# Nanobody mutations against the molybdopterin synthase sulfur carrier subunit

The target was the molybdopterin synthase sulfur carrier subunit.

Target sequence: MQQSIQIKIESFGAIEKLLPQNLSIVCPANILVKDVLDQIVTLHPECTQAMEKCACAIEDNVITRQSALNQPCTLVLLSPVAGG

Starting nanobody, numbered sequentially along the chain: EVQLLESGGGEVQPGGSLRLSCAASGFTFSNSRISWYRQAPGKQREWVSTIIVLDYTKYAESVKGRFTISRDNAKNTLYLQMSSLRAEDTAVYYCAKSDGSTEPARSEAGYDYWGQGTLVTVKP

Folding the sequences together gives this model.
Amino acid sequence: MQQSIQIKIESFGAIEKLLPQNLSIVCPANILVKDVLDQIVTLHPECTQAMEKCACAIEDNVITRQSALNQPCTLVLLSPVAGG
Amino acid sequence: EVQLLESGGGEVQPGGSLRLSCAASGFTFSNSRISWYRQAPGKQREWVSTIIVLDYTKYAESVKGRFTISRDNAKNTLYLQMSSLRAEDTAVYYCAKSDGSTEPARSEAGYDYWGQGTLVTVKP
């Protein structure tokens, strides 16, 4: 029996305007970050191009899209901004 | 032990500027999620701004374009540069640090350590 976890989404940079402020995804434990991002794009297709350029982080650490999420957490999307 | 100490508050005329500082110790500062909050008299504490890993920043809509959060990692100090100040900015300003929270940056519940605050008064 696979456990479900809630992943809250917080965005910084250009993608912030394209996503709701209180977005969360309920998904199975051991989900890859990549698959969470795909679900977000499905729900909010207008973010597709910005999402392709995002880095991801949990707490204070940048992580890869191949990372697995095994506990409830906030997944942080770091979208590049022009200038600086 | 984590410690946060705000300074730089004071009285200022409308349209004026102030720079707040938050001296931090007891943790690895450069990658930490640290926020400014404020509490006006009789109101709930509200989120103002956050800085996180790689110095990404976010601001409450009410302060965008007027306030700038930054940090100096060599001095372990967080700053809030405030300009174009208005009467509604009058509040006690706090810095706050998250310690492994699962909450988003703008959620007060995600912050475990708080400074004592510094008072900013914008005169009518």
């Amino acid at each position: 029996m696979q456990q479900s976890i809630q992943i809250k989404i917080e965005s910084f940079g250009a993608i912030e305007k394209l996503l709701p402020q209180n977005l969360s995804i309920v998904c199975p434990a051991n989900i890859l970050v990549k698959d969470v991002l795909d679900q977000i794009v499905t729900l909010h297709p207008e973010c597709t191009q910005a999402m392709e350029k995002c880095a991801c982080a949990i707490e204070d650490n940048v992580i890869t899209r191949q990372s697995a999420l095994n506990q409830p957490c906030t997944l942080v999307l770091l979208s590049p901004v022009a200038g600086g | 032990e984590v410690q946060l100490l705000e300074s730089g508050g004071g009285e200022v005329q409308p349209g004026g500027s102030l720079r707040l500082s938050c001296a931090a110790s007891g943790f690895t500062f450069s990658n930490s999620r640290i926020s400014w909050y404020r509490q006006a008299p009789g109101k709930q504490r509200e989120w103002v701004s956050t800085i996180i890993v790689l110095d990404y920043t976010k601001y409450a809509e009410s302060v965008k374009g007027r306030f700038t959060i930054s940090r100096d990692n060599a001095k372990n100090t967080l700053y809030l540069q405030m300009s174009s100040l208005r009467a509604e900015d009058t509040a006690v300003y706090y810095c706050a640090k998250s310690d492994g929270s699962t909450e988003p940056a703008r959620s007060e519940a995600g912050y475990d350590y708080w400074g004592q605050g510094t008072l900013v008064t914008v005169k009518p």

Nothing was measured in a lab: all structures and outcomes were computed predictions.

## Round 1: N31H/A105F

Predicted affinity went down with N31H/A105F, so the starting nanobody remained the current lead. In CDR1, Asn31 had only grazed target Asp60, whereas His31 hydrogen-bonded to its backbone. In CDR3, Phe105 kept alanine's backbone hydrogen bond to target Glu10 and added packing against Glu10 and Phe12. However, binder Val53, Glu103 and Arg106 lost contacts, suggesting that the larger side chains fitted at a cost elsewhere.

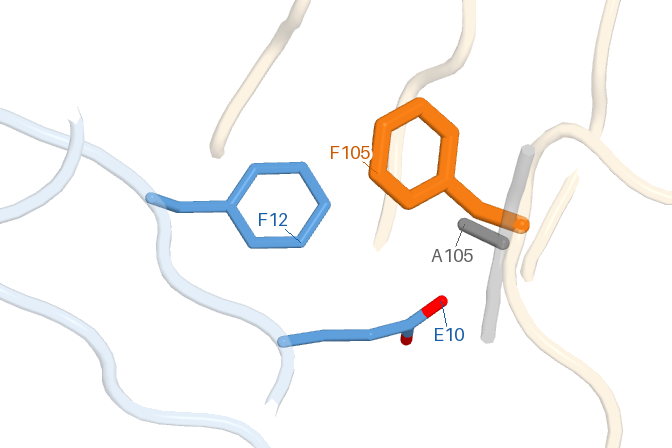
A105F beside target Glu10 and Phe12, with the old side chain gray, the new one orange and target residues blue. The close-ups each come from a single predicted structure, whose polar contacts are dashed; the description keeps to bonds found in a majority of the models.

## Round 2: N31I/G100L

The N31I/G100L form was predicted to perform worse than the current lead and was dropped. Ile31 stayed as marginal as asparagine had been. Leu100 gave CDR3 a side chain to rest against target Glu59, but binder Val53 came away from target Asp60. A hydrophobic group may have been a poor partner for that acidic loop.

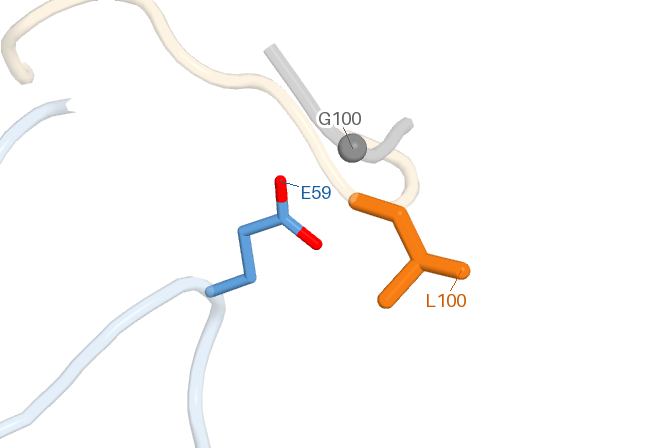
G100L beside target Glu59.

## Round 3: N31Y/E103Y

Taking on N31Y/E103Y cost the binder predicted affinity, and neither mutation was kept. Glu103 had formed a salt bridge with target Lys8, which neutral tyrosine could not replace, and binder Pro104 lost its packing on the same lysine. The new rings offered little in return, with Tyr31 just brushing target Asp60 and Tyr103 target Glu10.

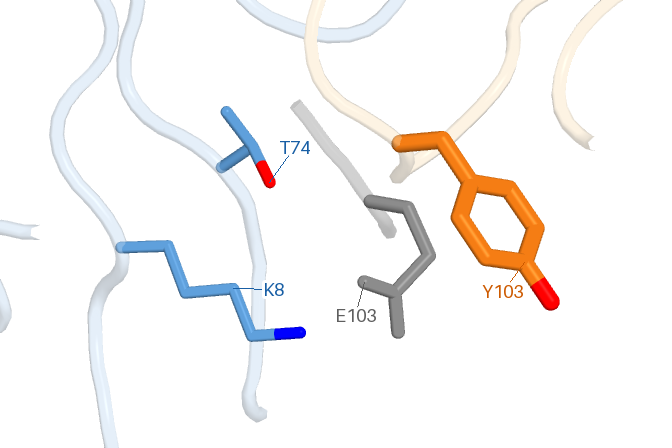
E103Y with target Lys8 and Thr74.

## Round 4: V53E

The computed outcome of V53E was a loss of binding, so valine stayed. Val53, in CDR2, had packed against target Asp60, and the mutant could not be placed reliably on the target. Repulsion between neighboring carboxylates was a plausible cause, though there was no trustworthy structure to support it.

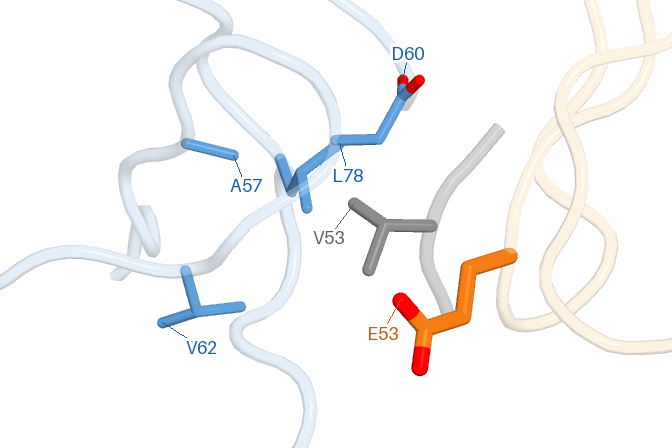
V53E with target Ala57, Asp60, Val62 and Leu78.

## Round 5: I52T/T102L

Given I52T/T102L, the model expected greatly diminished binding, and the pair was discarded. Ile52 in CDR2 had lain against target Phe12, while Thr102 in CDR3 had contacted target Cys73 and made a backbone hydrogen bond to Thr74. No dependable binding arrangement emerged for the mutant, and neither change could be blamed alone.

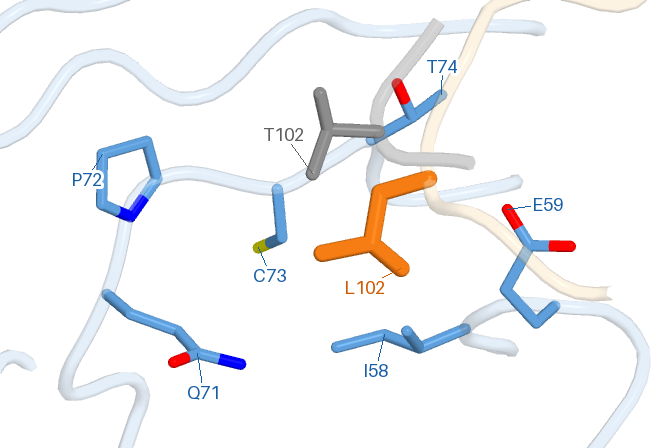
T102L with target Glu59, Pro72, Cys73 and Thr74.

## Round 6: D99G

The D99G variant's modelled grip was tighter than before, and it became the current lead. Neither residue at this CDR3 position touched the target steadily, and binder Lys58 even lost its salt bridge to target Glu10, so the contacts did not explain the gain. Glycine may have relaxed the loop, or removing a negative charge may have suited the target's acidic surface.

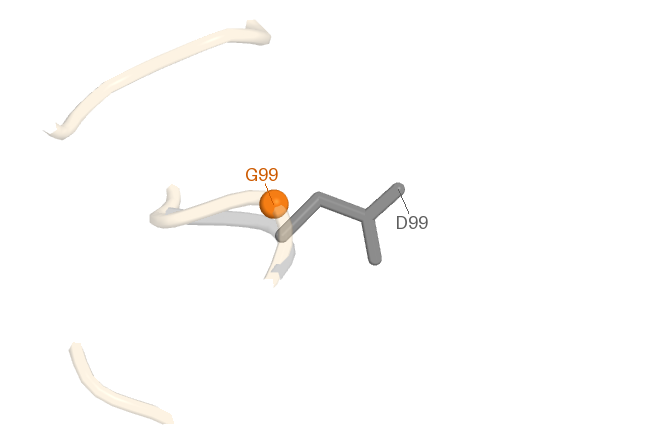
D99G, with no target residue close enough to be drawn.

## Round 7: N31L/T102N/A105F

With N31L/T102N/A105F, predicted affinity fell sharply, and the set was rejected. In the current lead, Asn31 had skimmed target Asp60, and the backbones of Thr102 and Ala105 had bonded to target Thr74 and Glu10, respectively. The mutant's placement was too uncertain to show what became of those contacts or which mutation mattered.

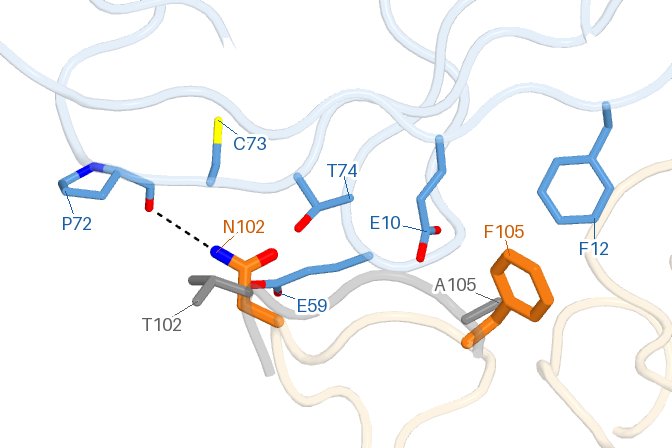
T102N/A105F with target Glu10, Phe12, Cys73 and Thr74.

## Round 8: V53F/T102F/A105R

Against the target, V53F/T102F/A105R performed far worse in the prediction than the current lead, which stood. Phe53 spread beyond target Asp60 onto Ala57, Val62 and Leu78. Phe102 and Arg105, however, hardly reached the target, and the backbone hydrogen bonds to its Thr74 and Glu10 disappeared, as did binder Arg33's bond to target Asp60. Extra packing apparently could not make up for those anchors.

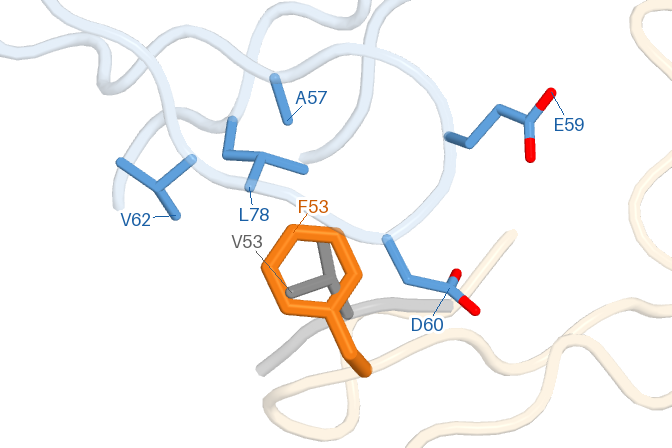
V53F with target Ala57, Asp60, Val62 and Leu78.

## Round 9: I52L

Putting I52L into the binder resulted in a predicted loss of binding, and isoleucine was retained. Leucine still packed against target Phe12, and binder Ser98 and Ser101 gained hydrogen bonds to target Glu59, but binder Arg33 lost its salt bridge to target Glu10. Because leucine and isoleucine differ only in branching, this position seemed sensitive to shape.

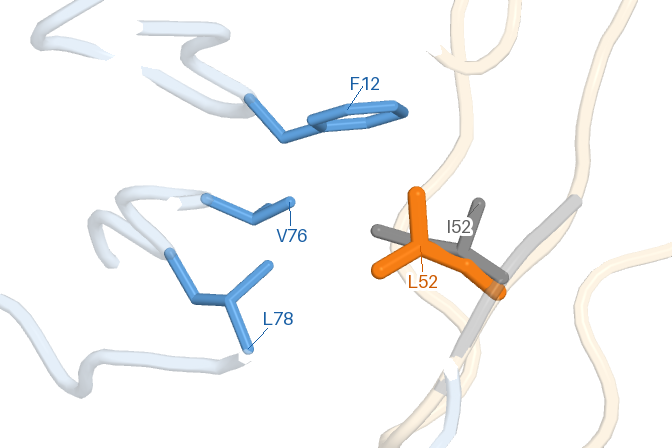
I52L with target Phe12, Val76 and Leu78.

## Round 10: L54I/S101N

For L54I/S101N, the modelled outcome was weaker engagement, and both were left behind. Ile54 in CDR2 met target Val62 as leucine had, and Asn101 in CDR3, like serine, scarcely touched target Glu59. Binder Lys58 regained its salt bridge to target Glu10, so the contacts gave no reason for the decline.

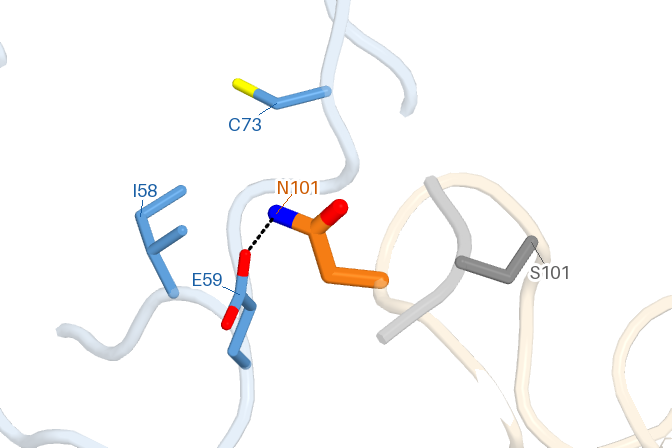
S101N with target Ile58, Glu59 and Cys73.

## Round 11: G100H/T102W

Given G100H/T102W, the model expected roughly unaltered binding, and the current lead stayed in place. His100 found no stable partner, where glycine had brushed target Glu59. Trp102 reproduced threonine's packing on target Cys73 and backbone bond to Thr74. Position 102 thus appeared able to hold a large ring, provided that bond survived.

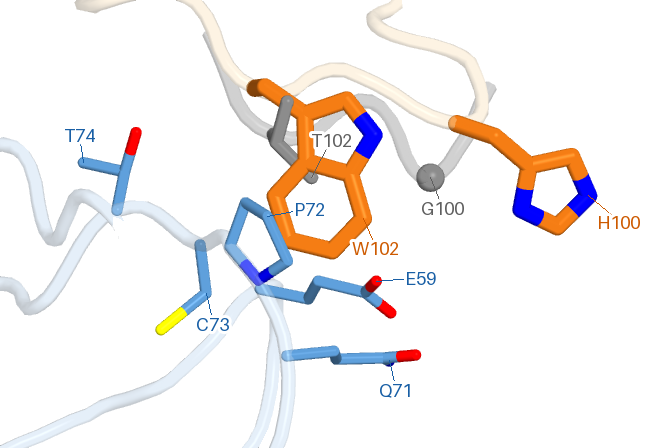
G100H/T102W with target Glu59, Pro72, Cys73 and Thr74.

## Round 12: I52V/P104R

The I52V/P104R variant was predicted to hold the target more tightly and became the current lead. Val52 preserved the contact with target Phe12. Pro104 had packed only on target Lys8, but Arg104 lay along target Lys8, Glu10 and Asn22, hydrogen-bonding to Ser24 and to the backbones of Ile9, Asn22 and Leu23. The salt bridge to target Glu10 also passed from binder Arg33 to Lys58.

Arginine's long reach and hydrogen-bond donors suit exposed backbone carbonyls. Its network was the likelier source of the gain, although the two mutations were not tested separately.

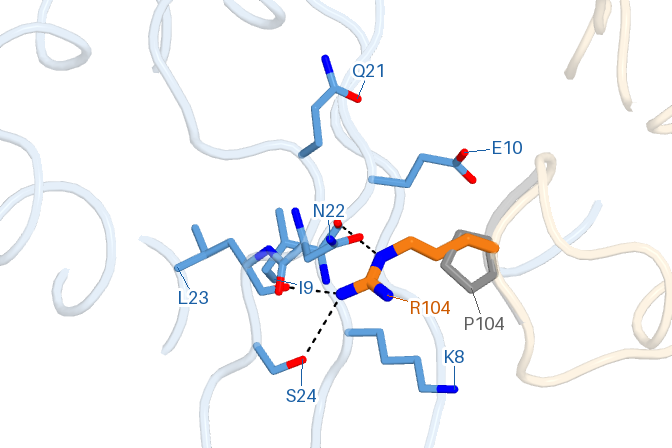
P104R with target Lys8, Ile9, Glu10, Asn22, Leu23 and Ser24.

## Round 13: V52Y/K97N

The affinity prediction for V52Y/K97N was steeply down, and the pair was dropped. Tyr52 reached past target Phe12 to Ala57, Asp60, Val76 and Leu78, while Asn97 gave up lysine's faint contact with target Asp60. Binder Arg33 and Val53 also lost hold of that aspartate, suggesting that the ring had crowded out its neighbors, though the lost positive charge may have contributed.

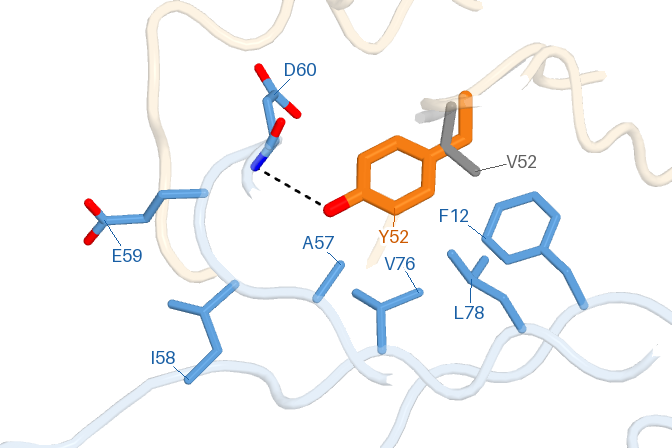
V52Y with target Phe12, Ala57, Asp60, Val76 and Leu78.

## Round 14: I34L/T102N/A105V

The I34L/T102N/A105V form outperformed the current lead in the prediction and replaced it. Asn102 kept threonine's contacts and added a backbone hydrogen bond to target Lys8, packing on Pro72 and a bond to the Cys73 backbone. Val105 retained the backbone bond to target Glu10 and now packed against Glu10 and Phe12. Position 34 in CDR1 made no lasting target contact either way. A closer fit of CDR3 along the target's strands probably helped, but no single mutation could be credited.

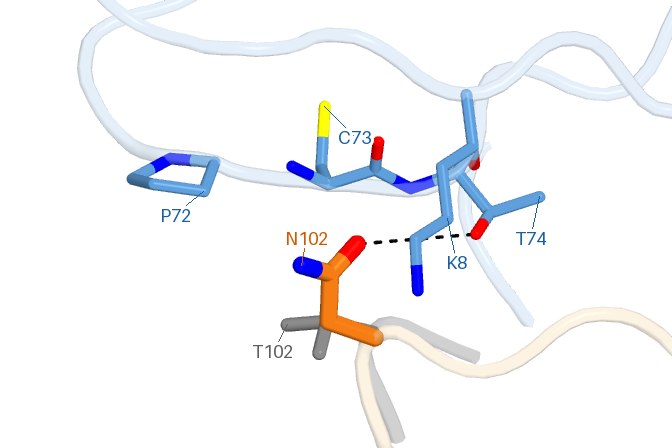
T102N with target Lys8, Pro72, Cys73 and Thr74.

## Round 15: V52R/R104S

When the binder took on V52R/R104S, the result was a large predicted loss, and neither was carried forward. Arg52 maintained packing on target Phe12 and gained a salt bridge to Glu59. Ser104, however, merely grazed target Glu10, and arginine's hydrogen bonds to target Ile9, Asn22, Leu23 and Ser24 vanished. Serine was presumably too short to span that site, although bulk at position 52 may also have hurt.

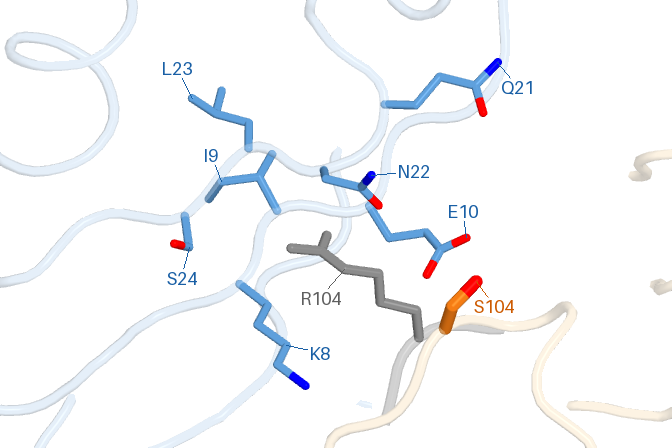
R104S with target Lys8, Ile9, Glu10, Asn22, Leu23 and Ser24.

## Round 16: K58Y

The outcome of K58Y was a severe loss of computed binding, so lysine stayed. Lys58 in CDR2 had formed salt bridges with target Glu10 and Glu16 and a hydrogen bond to the Ser11 backbone. Tyrosine instead packed on target Phe12, Gly13 and Leu78 and bonded to the Ser79 backbone, while binder Val52 and Tyr56 slipped off target Phe12. This single mutation pointed to a need for positive charge between the two glutamates.

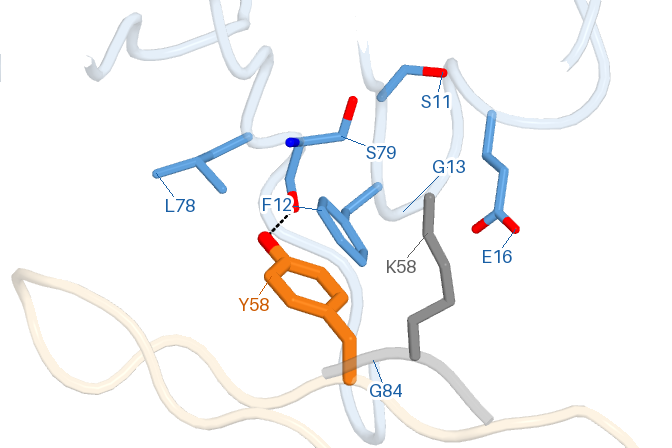
K58Y with target Ser11, Phe12, Gly13, Glu16, Leu78 and Ser79.

## Round 17: V105I

With V105I, expected binding was about the same, and valine was retained. Isoleucine covered target Glu10 and Phe12 as valine had, but without the backbone hydrogen bond to Glu10. Binder Arg104 gained packing and a salt bridge with that glutamate, which may have balanced the exchange.

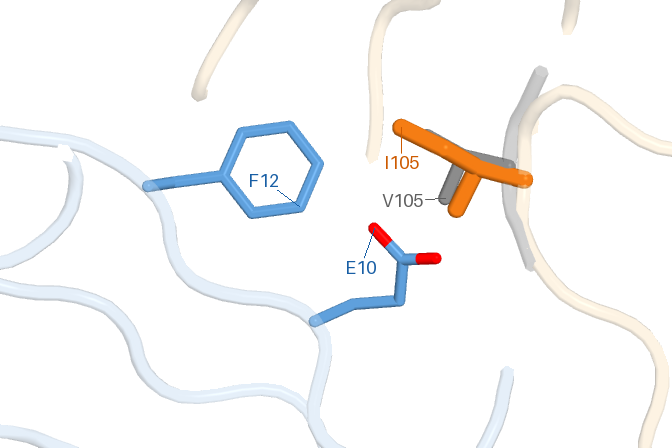
V105I beside target Glu10 and Phe12.

## Round 18: E103G/R104P/V105A

The E103G/R104P/V105A variant's predicted grip was far looser, and it was discarded. Glu103 had by now been only lightly touching target Lys8 and Thr74, so glycine removed little direct contact. Returning to Pro104 erased the arginine network, and Ala105 kept its backbone bond but no longer packed on target Glu10 and Phe12. Binder Asn102 also lost its bond to target Thr74, suggesting that much of CDR3 had loosened.

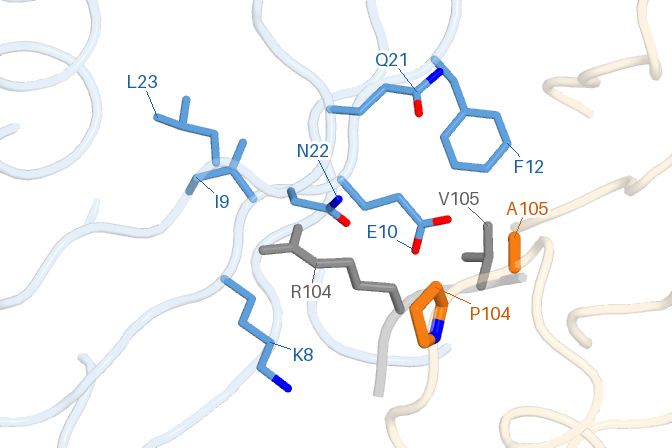
R104P/V105A with target Lys8, Glu10, Phe12 and Asn22.

## Round 19: N102P/E103D

For N102P/E103D, computed affinity went down, and the current lead was kept. Asp103 made a salt bridge to target Lys8 and a backbone bond to Thr74. Pro102 still engaged target Cys73 and Thr74 but lost asparagine's hydrogen bonds to target Lys8 and Cys73 and its packing on Pro72. Proline has no hydrogen-bond donor and constrains the backbone, which may have outweighed the new charge pair.

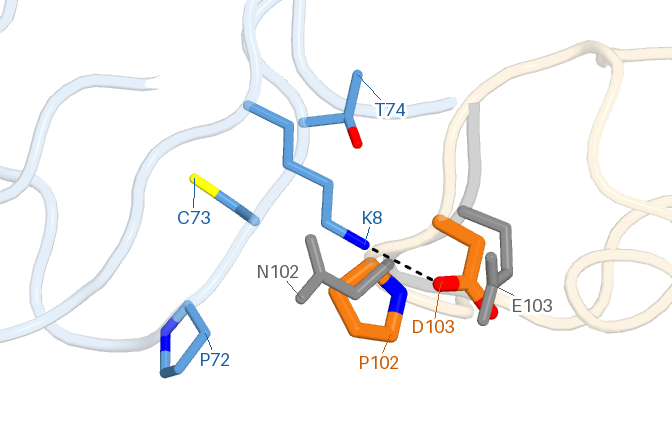
N102P/E103D with target Lys8, Pro72, Cys73 and Thr74.

## Final design: I34L/I52V/D99G/T102N/P104R/A105V

The best design was the lead from round 14, which also carried the mutations from rounds 6 and 12. It was predicted to bind far better than the starting nanobody, with a confidently modelled interface.

Final sequence: EVQLLESGGGEVQPGGSLRLSCAASGFTFSNSRLSWYRQAPGKQREWVSTIVVLDYTKYAESVKGRFTISRDNAKNTLYLQMSSLRAEDTAVYYCAKSGGSNERVRSEAGYDYWGQGTLVTVKP

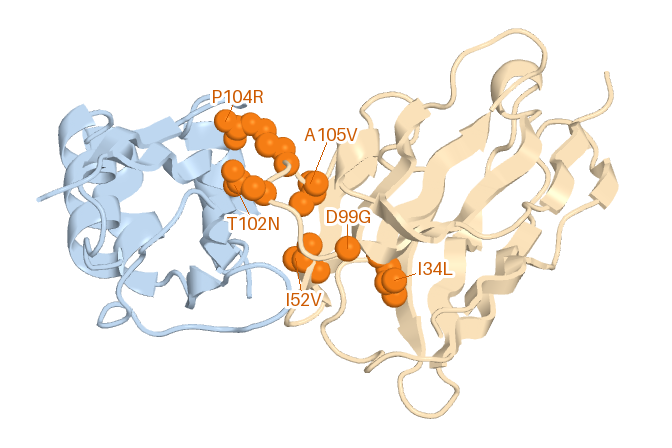
The final complex, with the target pale blue, the binder pale orange and side chains that differ from the start as orange spheres.

## What the predictions favored

In CDR2, the predictions favored lysine at binder position 58, bridging target Glu10 and Glu16. Beside it, binder Val52, Leu54 and Tyr56 covered the hydrophobic patch of target Phe12, Val62 and Leu78, with a compact, beta-branched hydrophobic residue preferred at 52. The target's acidic Glu59 and Asp60 were met by binder Arg33, the small polar Ser98 and Ser101, and an uncharged Val53.

In CDR3, the favored combination was glycine at 99, asparagine at 102 bonding to target Lys8, Cys73 and Thr74, arginine at 104 reaching the target backbone around Asn22, and valine or isoleucine at 105 against target Glu10 and Phe12.

The predictions argued against trading the binder's Lys58 for an aromatic ring, placing an acid at 53 or using leucine at 52. Variants with bulky residues at 52, or with Arg104 replaced, also fared badly, though always alongside other mutations. Added packing generally failed to pay when established salt bridges or backbone hydrogen bonds were lost without replacement.